A largely helical protein surface poses an awkward chemical problem. At this site, an aromatic ring and small hydrocarbon side chains lay among lysines, amides and hydroxyls, so a binder had to cover the greasy parts without stranding the polar ones. The target was a DUF721 domain-containing protein from Chlorobiales, and the binder was a nanobody. None of these binders was made or assayed; all structures and binding effects are predictions.

Target sequence: MPYTDEPRSFGSVLEVLYKKLGLEGYAKEFKAVSVWGTVVGPHIARVSEVEKIVNGVLYVKVKNSAWRNELNFKKVTIIHQLNKHIGQELVIDIVFR

Starting nanobody: QVQLVESGGGLVQAGGSLRLSCAASGRTSSIYTMGWFRQAPGKERESVAAINVGNGVTHYADSVKGRFTISRDNSKNTVYLQMNSLKPEDTAVYYCAADVEDPGAPGTFYMYWGQGTQVTVSS

Folding the sequences together gives this model.
Amino acid sequence: MPYTDEPRSFGSVLEVLYKKLGLEGYAKEFKAVSVWGTVVGPHIARVSEVEKIVNGVLYVKVKNSAWRNELNFKKVTIIHQLNKHIGQELVIDIVFR
Amino acid sequence: QVQLVESGGGLVQAGGSLRLSCAASGRTSSIYTMGWFRQAPGKERESVAAINVGNGVTHYADSVKGRFTISRDNSKNTVYLQMNSLKPEDTAVYYCAADVEDPGAPGTFYMYWGQGTQVTVSS
């Protein structure tokens, strides 16, 4: 038997369920929130919190101005890694506030 | 480890231009972001410009958009900051910075810093 499909991730299964229920907006937000900590690591995750995603823009609350400066420098890489983990070009920008 | 060496700083009159260079050496394959911070006396160090080394996407501080351009020569592991229309408020020590993934702990990133180069813009 030829093997033609790649294994589906758990997040992908959840996304299909959300589509069936007409909750696609919540699936996108759930995916972005779920991968944030994995992408930025535990130190940054402790000082940041994903608030929402609107039209591809991820809004992230950050503890202080020093962290906002560091995260803005890292922004273009974080976006790349988020989309890589999500498996699609969902995030187009991040606003740190 | 990664070493960063800046060059190109100096004294310039307002309205003038400077080009900063930053050469990376060492474990450069683990670098994900390169770019520039600056710090003026008595002020917090601020991000100026950054570039993703894989896809070339850039980000700029609002205060420098339209005046500064970051670019990268992948073959030389070097980033450049072209600074045009310089103002006295651009006077600062400029630091090259790199965000580097720890090969022993994937997903963990550390910032590496150059020694800094002085840019002074006189009126």

Numbering runs sequentially along each chain, without an antibody scheme. Every swap was in the binder, and each variant was built on and compared with the reference, the best design up to that point.

## One swap in each CDR

We begin with G35S+N55M+F109L. In the starting binder, G35 grazed target F73, F109 grazed target K74, and N55 had no lasting contact.

Computed binding went down sharply, and no reliable complex emerged. Such light contacts did not explain the loss, and no single swap could be blamed.

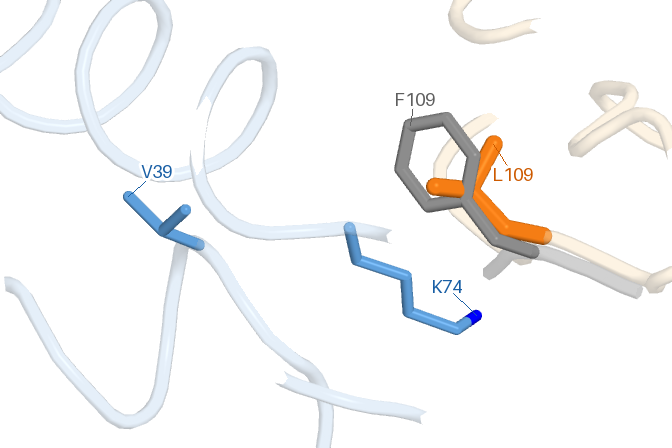
F109L near target V39 and K74, with the variant laid onto the earlier pose; in the close-ups, old side chains are gray, new ones orange and target residues blue. In every panel, a dashed line is a polar contact in that particular model; only those that persist from model to model count as bonds in the text.

## Three positions in CDR2

Next came A50K+I51F+V57F. Binder A50 lay against target F73 and V57 against target V76, while I51 made no consistent contact.

The combination was predicted to be strongly deleterious, with no trustworthy placement of the binder. A long, charged lysine beside an aromatic ring was one plausible cause, though either new phenylalanine could also have crowded its surroundings.

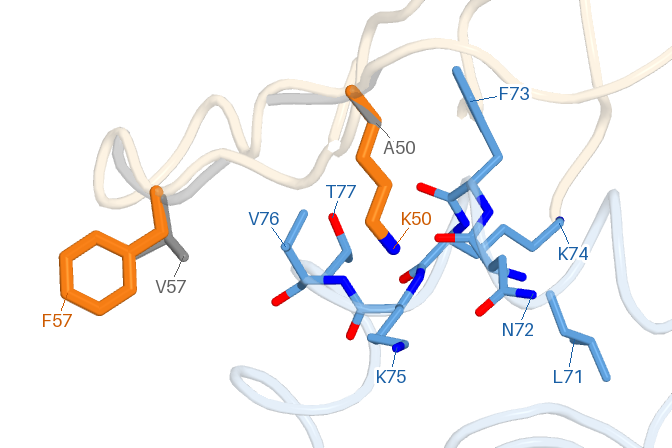
A50K and V57F near target N72, F73 and V76, with the variant laid onto the earlier pose.

## Glutamate at 52

N52E replaced a CDR2 asparagine that rested on target V76.

The swap was predicted to strengthen binding, and this variant became the reference. E52 still leaned on V76. Elsewhere, binder Y32 now reached V76 too, and T33 gained a hydrogen bond to the backbone of target F73. The new charge found no salt bridge, so the benefit may have come from how the neighbouring residues settled.

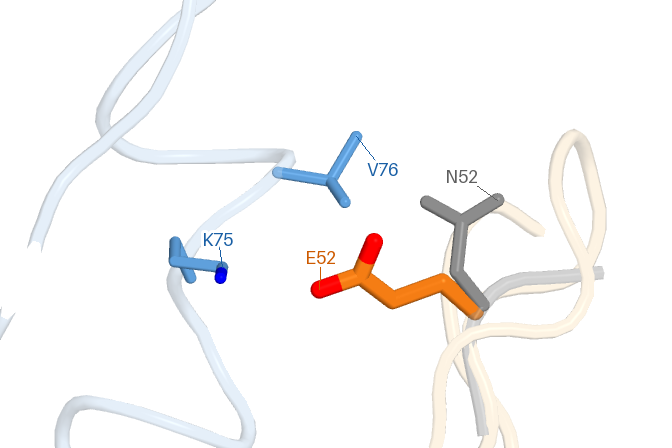
N52E beside target K75 and V76, with the old binder laid onto the new pose.

## Two tyrosines and a leucine

In G35Y+E52L+F109Y, the outgoing glycine skimmed target F73, the glutamate touched V76, and the phenylalanine now lay across T77, H80 and Q81.

Computed binding went down. The binder shifted, with Y35 hydrogen-bonding to target T77, L52 touching V76 and H80, and Y109 bonding to K74 and Q81. But binder T33 lost its hold on target F73. The new polar contacts apparently did not repay the displacement.

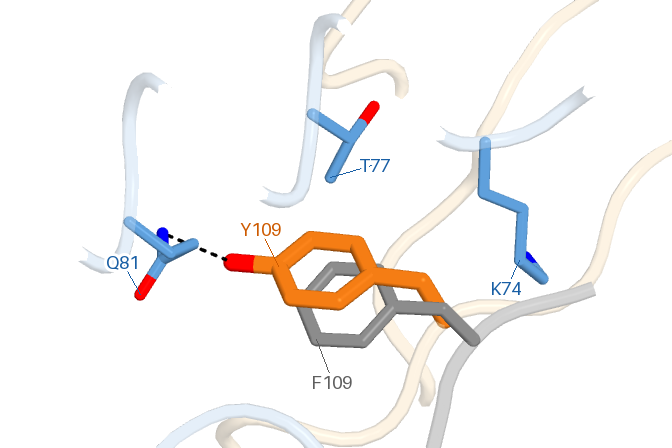
F109Y among target K74, T77 and Q81, with the old binder laid onto the new pose.

## Tyrosine at 33

T33Y changed a CDR1 threonine that sat against target F73 and hydrogen-bonded to its backbone.

A large weakening of binding was predicted, and the complex could not be modelled with confidence. Tyrosine also carries a hydroxyl, but much farther from the main chain, so it probably could neither reproduce that bond nor fit the space.

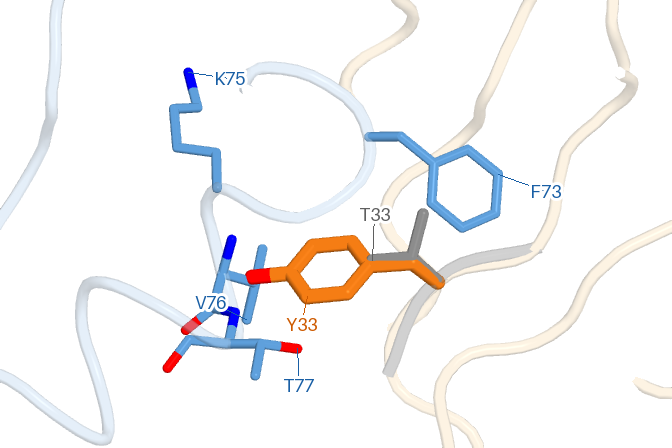
T33Y near target F73, V76 and T77, with the variant laid onto the earlier pose.

## Isoleucine at 98

At the base of CDR3, A98I enlarged an alanine that only brushed target F73.

This was predicted to be deleterious. Isoleucine made the same glancing contact, so the interface offered no clear explanation; the added bulk may have disturbed the nanobody's own packing.

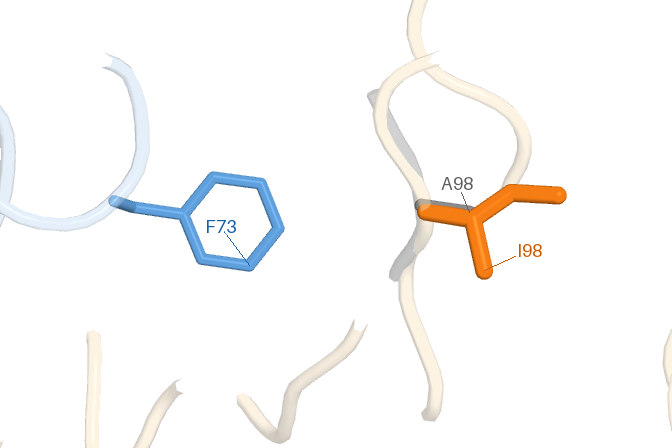
A98I beside target F73.

## Tyrosine at 99

D99Y removed a CDR3 aspartate that formed a salt bridge with target K74 and both touched and hydrogen-bonded to target T77.

Computed binding fell steeply, leaving no dependable pose. A compact carboxylate suited these polar partners, and a large neutral ring probably forfeited both the charge pairing and the hydrogen-bond geometry.

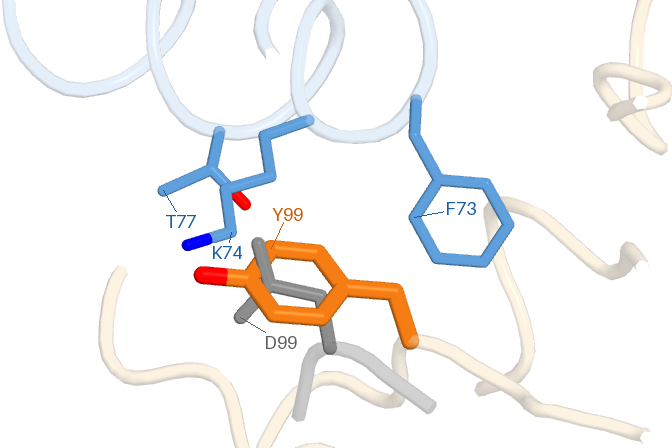
D99Y with target F73, K74 and T77.

## Moving hydroxyls around

Then came Y32F+G107S+F109T. Binder Y32 rested on target V76 and H80, the backbone of G107 bonded to Q81, and F109 covered T77, H80 and Q81.

The set was predicted to weaken binding. In a shifted pose, F32 touched target V76, T77 and H80, and T109 bonded to K74, but S107 merely skimmed the region around V39. Binder T33 also lost its bond to the target backbone. Giving up the ring at 109 or glycine's flexibility at 107 could have been responsible.

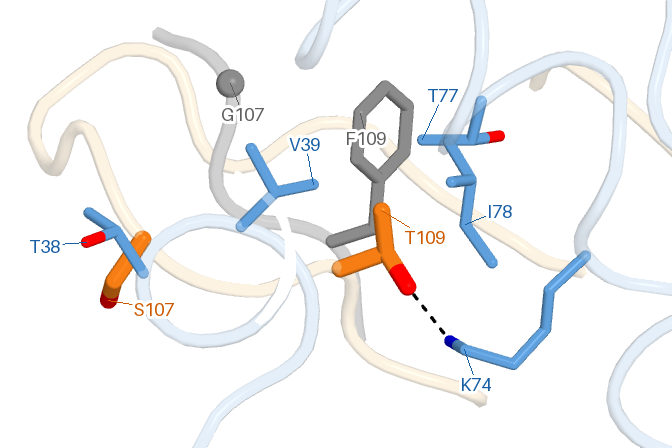
F109T and G107S near target V39, K74 and T77, with the old binder laid onto the new pose.

## Moving rings around

Y32V+E52F+M111H altered all three CDRs. Binder Y32 touched target V76 and H80, E52 touched V76, and M111 lay against F73.

Together, the swaps were predicted to be beneficial, and all three passed into the new reference. V32 kept contact with target V76, F52 spanned K75 and V76, and H111 had no stable partner. The binder moved: T33 and F37 left target F73 while framework S47 met it, and in CDR3, V100 and E101 engaged target T77 and H80. A ring over valine and the hydrocarbon stem of lysine made chemical sense, but the gain belonged to the trio.

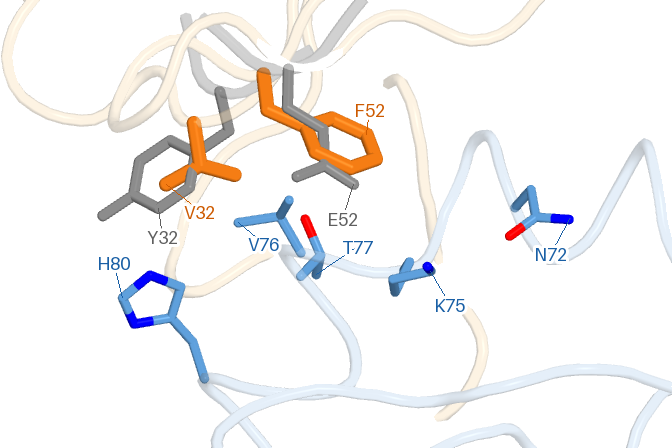
Y32V and E52F with target K75, V76, T77 and H80.

## Tryptophan at 59

H59W enlarged a CDR2 histidine that lay against target N72 and F73.

The swap was predicted to be severely deleterious. W59 touched N72 and K75 instead, and the binder moved again. Although T33 and F37 regained target F73, V32 came off V76, F52 came off K75, and D99 lost its bond to T77. The larger ring seemed to push the binder out of its favoured seat.

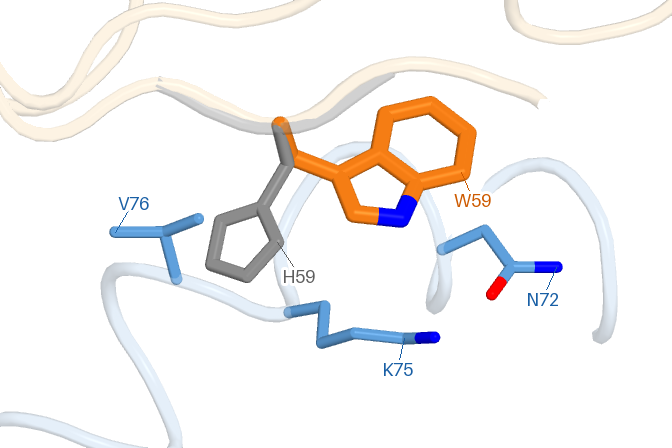
H59W beside target N72, K75 and V76, with the old binder laid onto the new pose.

## Three positions in CDR3

Consider E101S+D102S+Y110L. Binder E101 touched target H80 and bonded through its backbone to Q81, and D102 formed a salt bridge with K84. Y110 lay on target F73 and hydrogen-bonded to its backbone.

Computed binding dropped a long way, with no credible docking. Removing the acids and the aromatic hydroxyl probably undid attachments at both ends of the site, though their shares could not be separated.

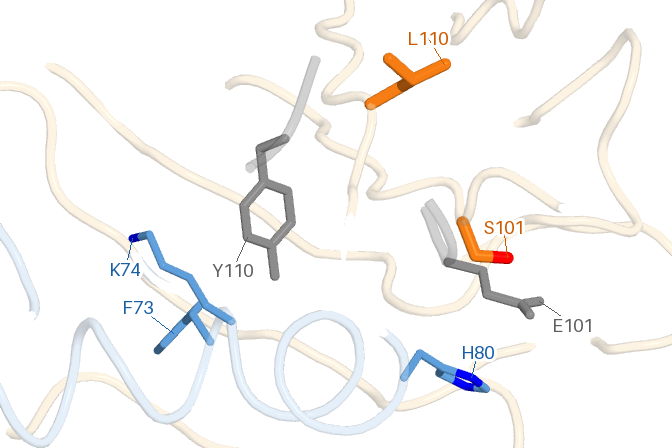
E101S and Y110L near target F73, K74 and H80, with the variant laid onto the earlier pose.

## Threonine at 100

V100T changed a CDR3 valine whose contact was a hydrogen bond from its own backbone to target T77.

Binding was predicted to weaken. T100 made no persistent contact with the target. Since threonine is nearly valine's shape, its polarity may have unsettled the loop and moved that backbone.

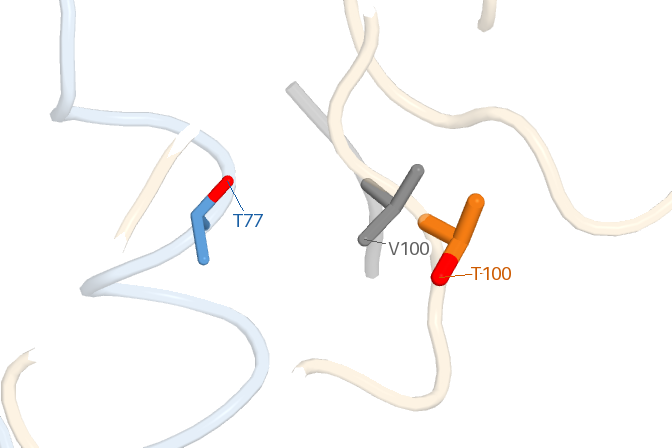
V100T beside target T77.

## Leucine at 100

V100L put a longer hydrocarbon at the same position, where valine's backbone bonded to target T77.

This swap was predicted to be neutral, and the reference kept valine. L100 preserved the bond. Taken with threonine, that suggested a nonpolar side chain helped position the loop, with some latitude in size.

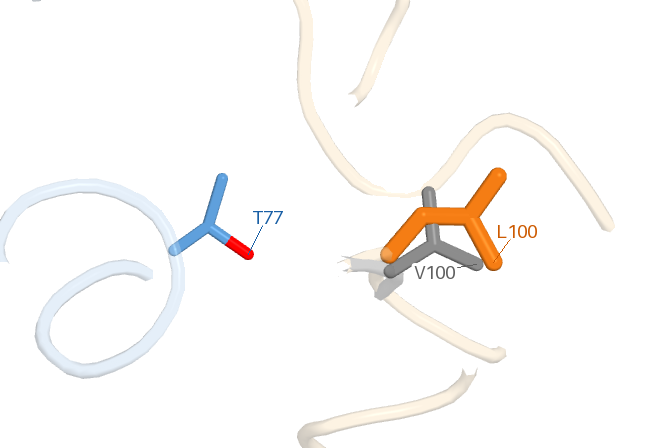
V100L beside target T77.

## Tyrosine at 52

F52Y added a hydroxyl to the binder ring lying across target K75 and V76.

Computed binding went up, making this the reference. Y52 retained that packing and gained a hydrogen bond to the backbone of target N72, while binder F37 returned to target F73. The ring apparently held its hydroxyl just where a partner was available, adding a polar bond without sacrificing nonpolar contact.

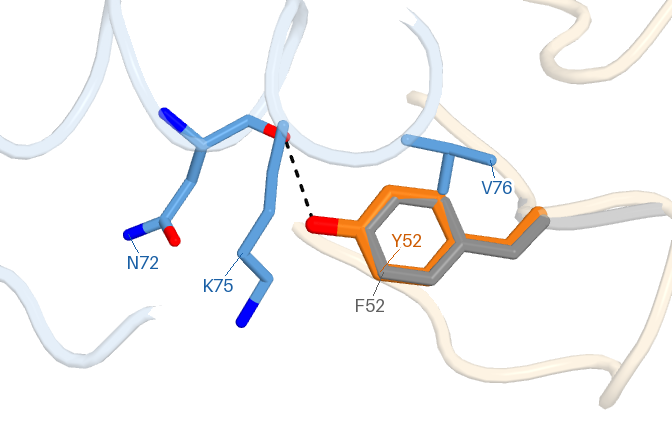
F52Y with target N72, K75 and V76.

## Tryptophan at 107

G107W replaced a CDR3 glycine that now made a backbone-to-backbone hydrogen bond with target V39.

It was predicted to weaken binding greatly, and the binder found no convincing position. Such a close approach of main chains probably left no room for an indole. The earlier serine-containing variant fitted that reading, though it had a different reference and other swaps.

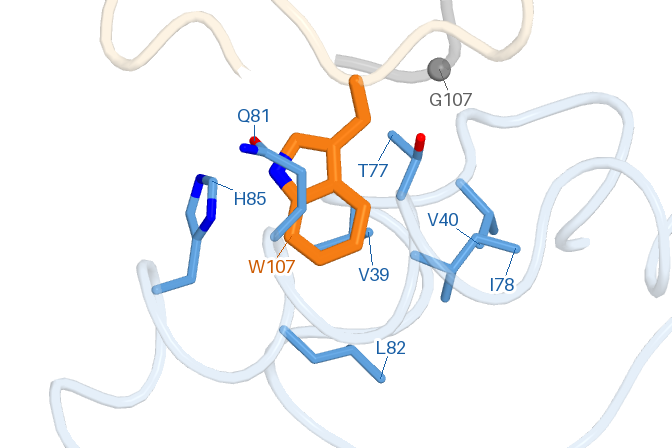
G107W near target V39, V40, I78 and Q81, with the variant laid onto the earlier pose.

## Aspartate at 52

Y52D exchanged the tyrosine that covered target K75 and V76 and bonded to the backbone of N72.

The change was predicted to be deleterious. D52 touched only V76, and binder F37 lost target F73. Like glutamate before it, aspartate formed no salt bridge with the nearby target K75, suggesting that reach and packing mattered more here than charge.

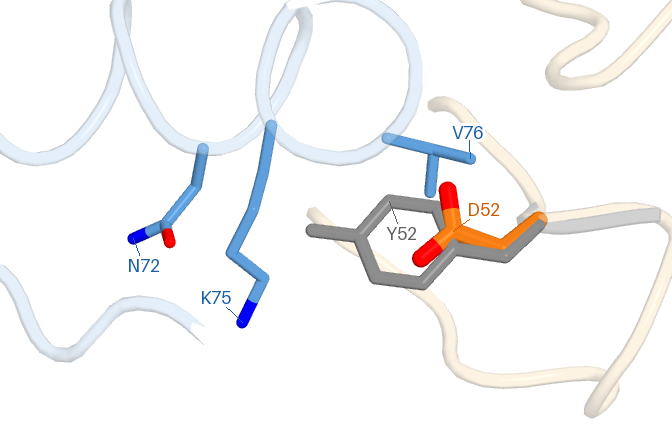
Y52D with target N72, K75 and V76.

## Glutamine at 110

Y110Q replaced the CDR3 tyrosine that lay on target F73 and bonded to its backbone.

Here computed binding went down heavily. Q110 held no steady contact, and the pose changed. Binder T33 and A97 moved onto target F73, but S47 and H59 left it, and D99 lost its packing on T77. A flexible amide evidently could not substitute for a ring that both covered F73 and aimed a hydroxyl.

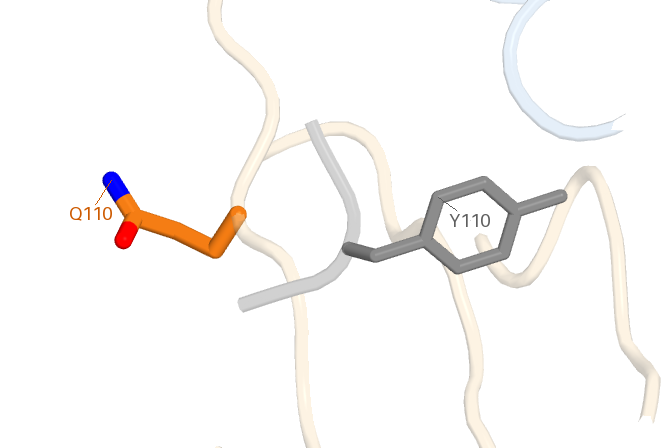
Y110Q, with the old binder laid onto the new pose and no target residue close enough to be drawn.

## What the predictions favor

The best design overall was the F52Y variant, which differed from the start by Y32V+N52Y+M111H. Its predicted binding was far stronger than the starting nanobody's, and its interface was modelled with confidence.

Final nanobody: QVQLVESGGGLVQAGGSLRLSCAASGRTSSIVTMGWFRQAPGKERESVAAIYVGNGVTHYADSVKGRFTISRDNSKNTVYLQMNSLKPEDTAVYYCAADVEDPGAPGTFYHYWGQGTQVTVSS

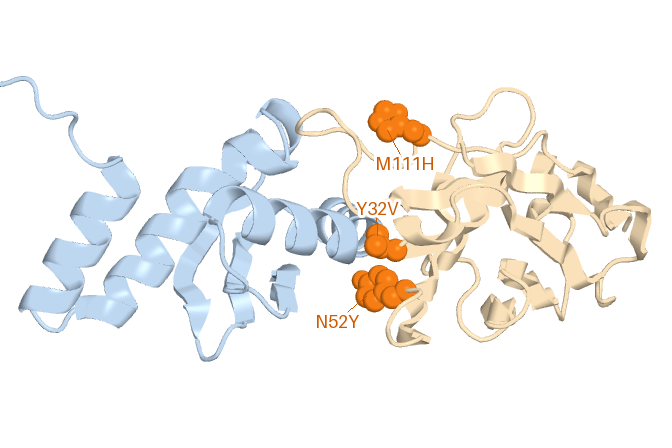
The whole final complex, with the target pale blue, the binder pale orange and side chains that differ from the start as orange spheres.

The predictions favor surrounding target F73 with binder F37, S47, A50, H59 and Y110, and covering target V76 with V32 and Y52. Tyrosine suits both 52 and 110, where it can pack and also hydrogen-bond to the target backbone.

Along CDR3, they favor aspartate at 99 for target T77, and valine or leucine at 100 to preserve a backbone bond to the same residue. Glycine at 107 lets the loop meet target V39. On less direct evidence, they favor keeping binder E101 against target H80 and Q81, D102 paired with K84, P103 on T77 and Q81, and F109 over K74, T77 and I78.

They argue against bulky side chains at binder 33, 59, 98, 99 and 107, against a polar swap at 100, and against giving up the ring at 52 or 110. Above all, they disfavor new contacts bought by pulling the binder away from those it already holds.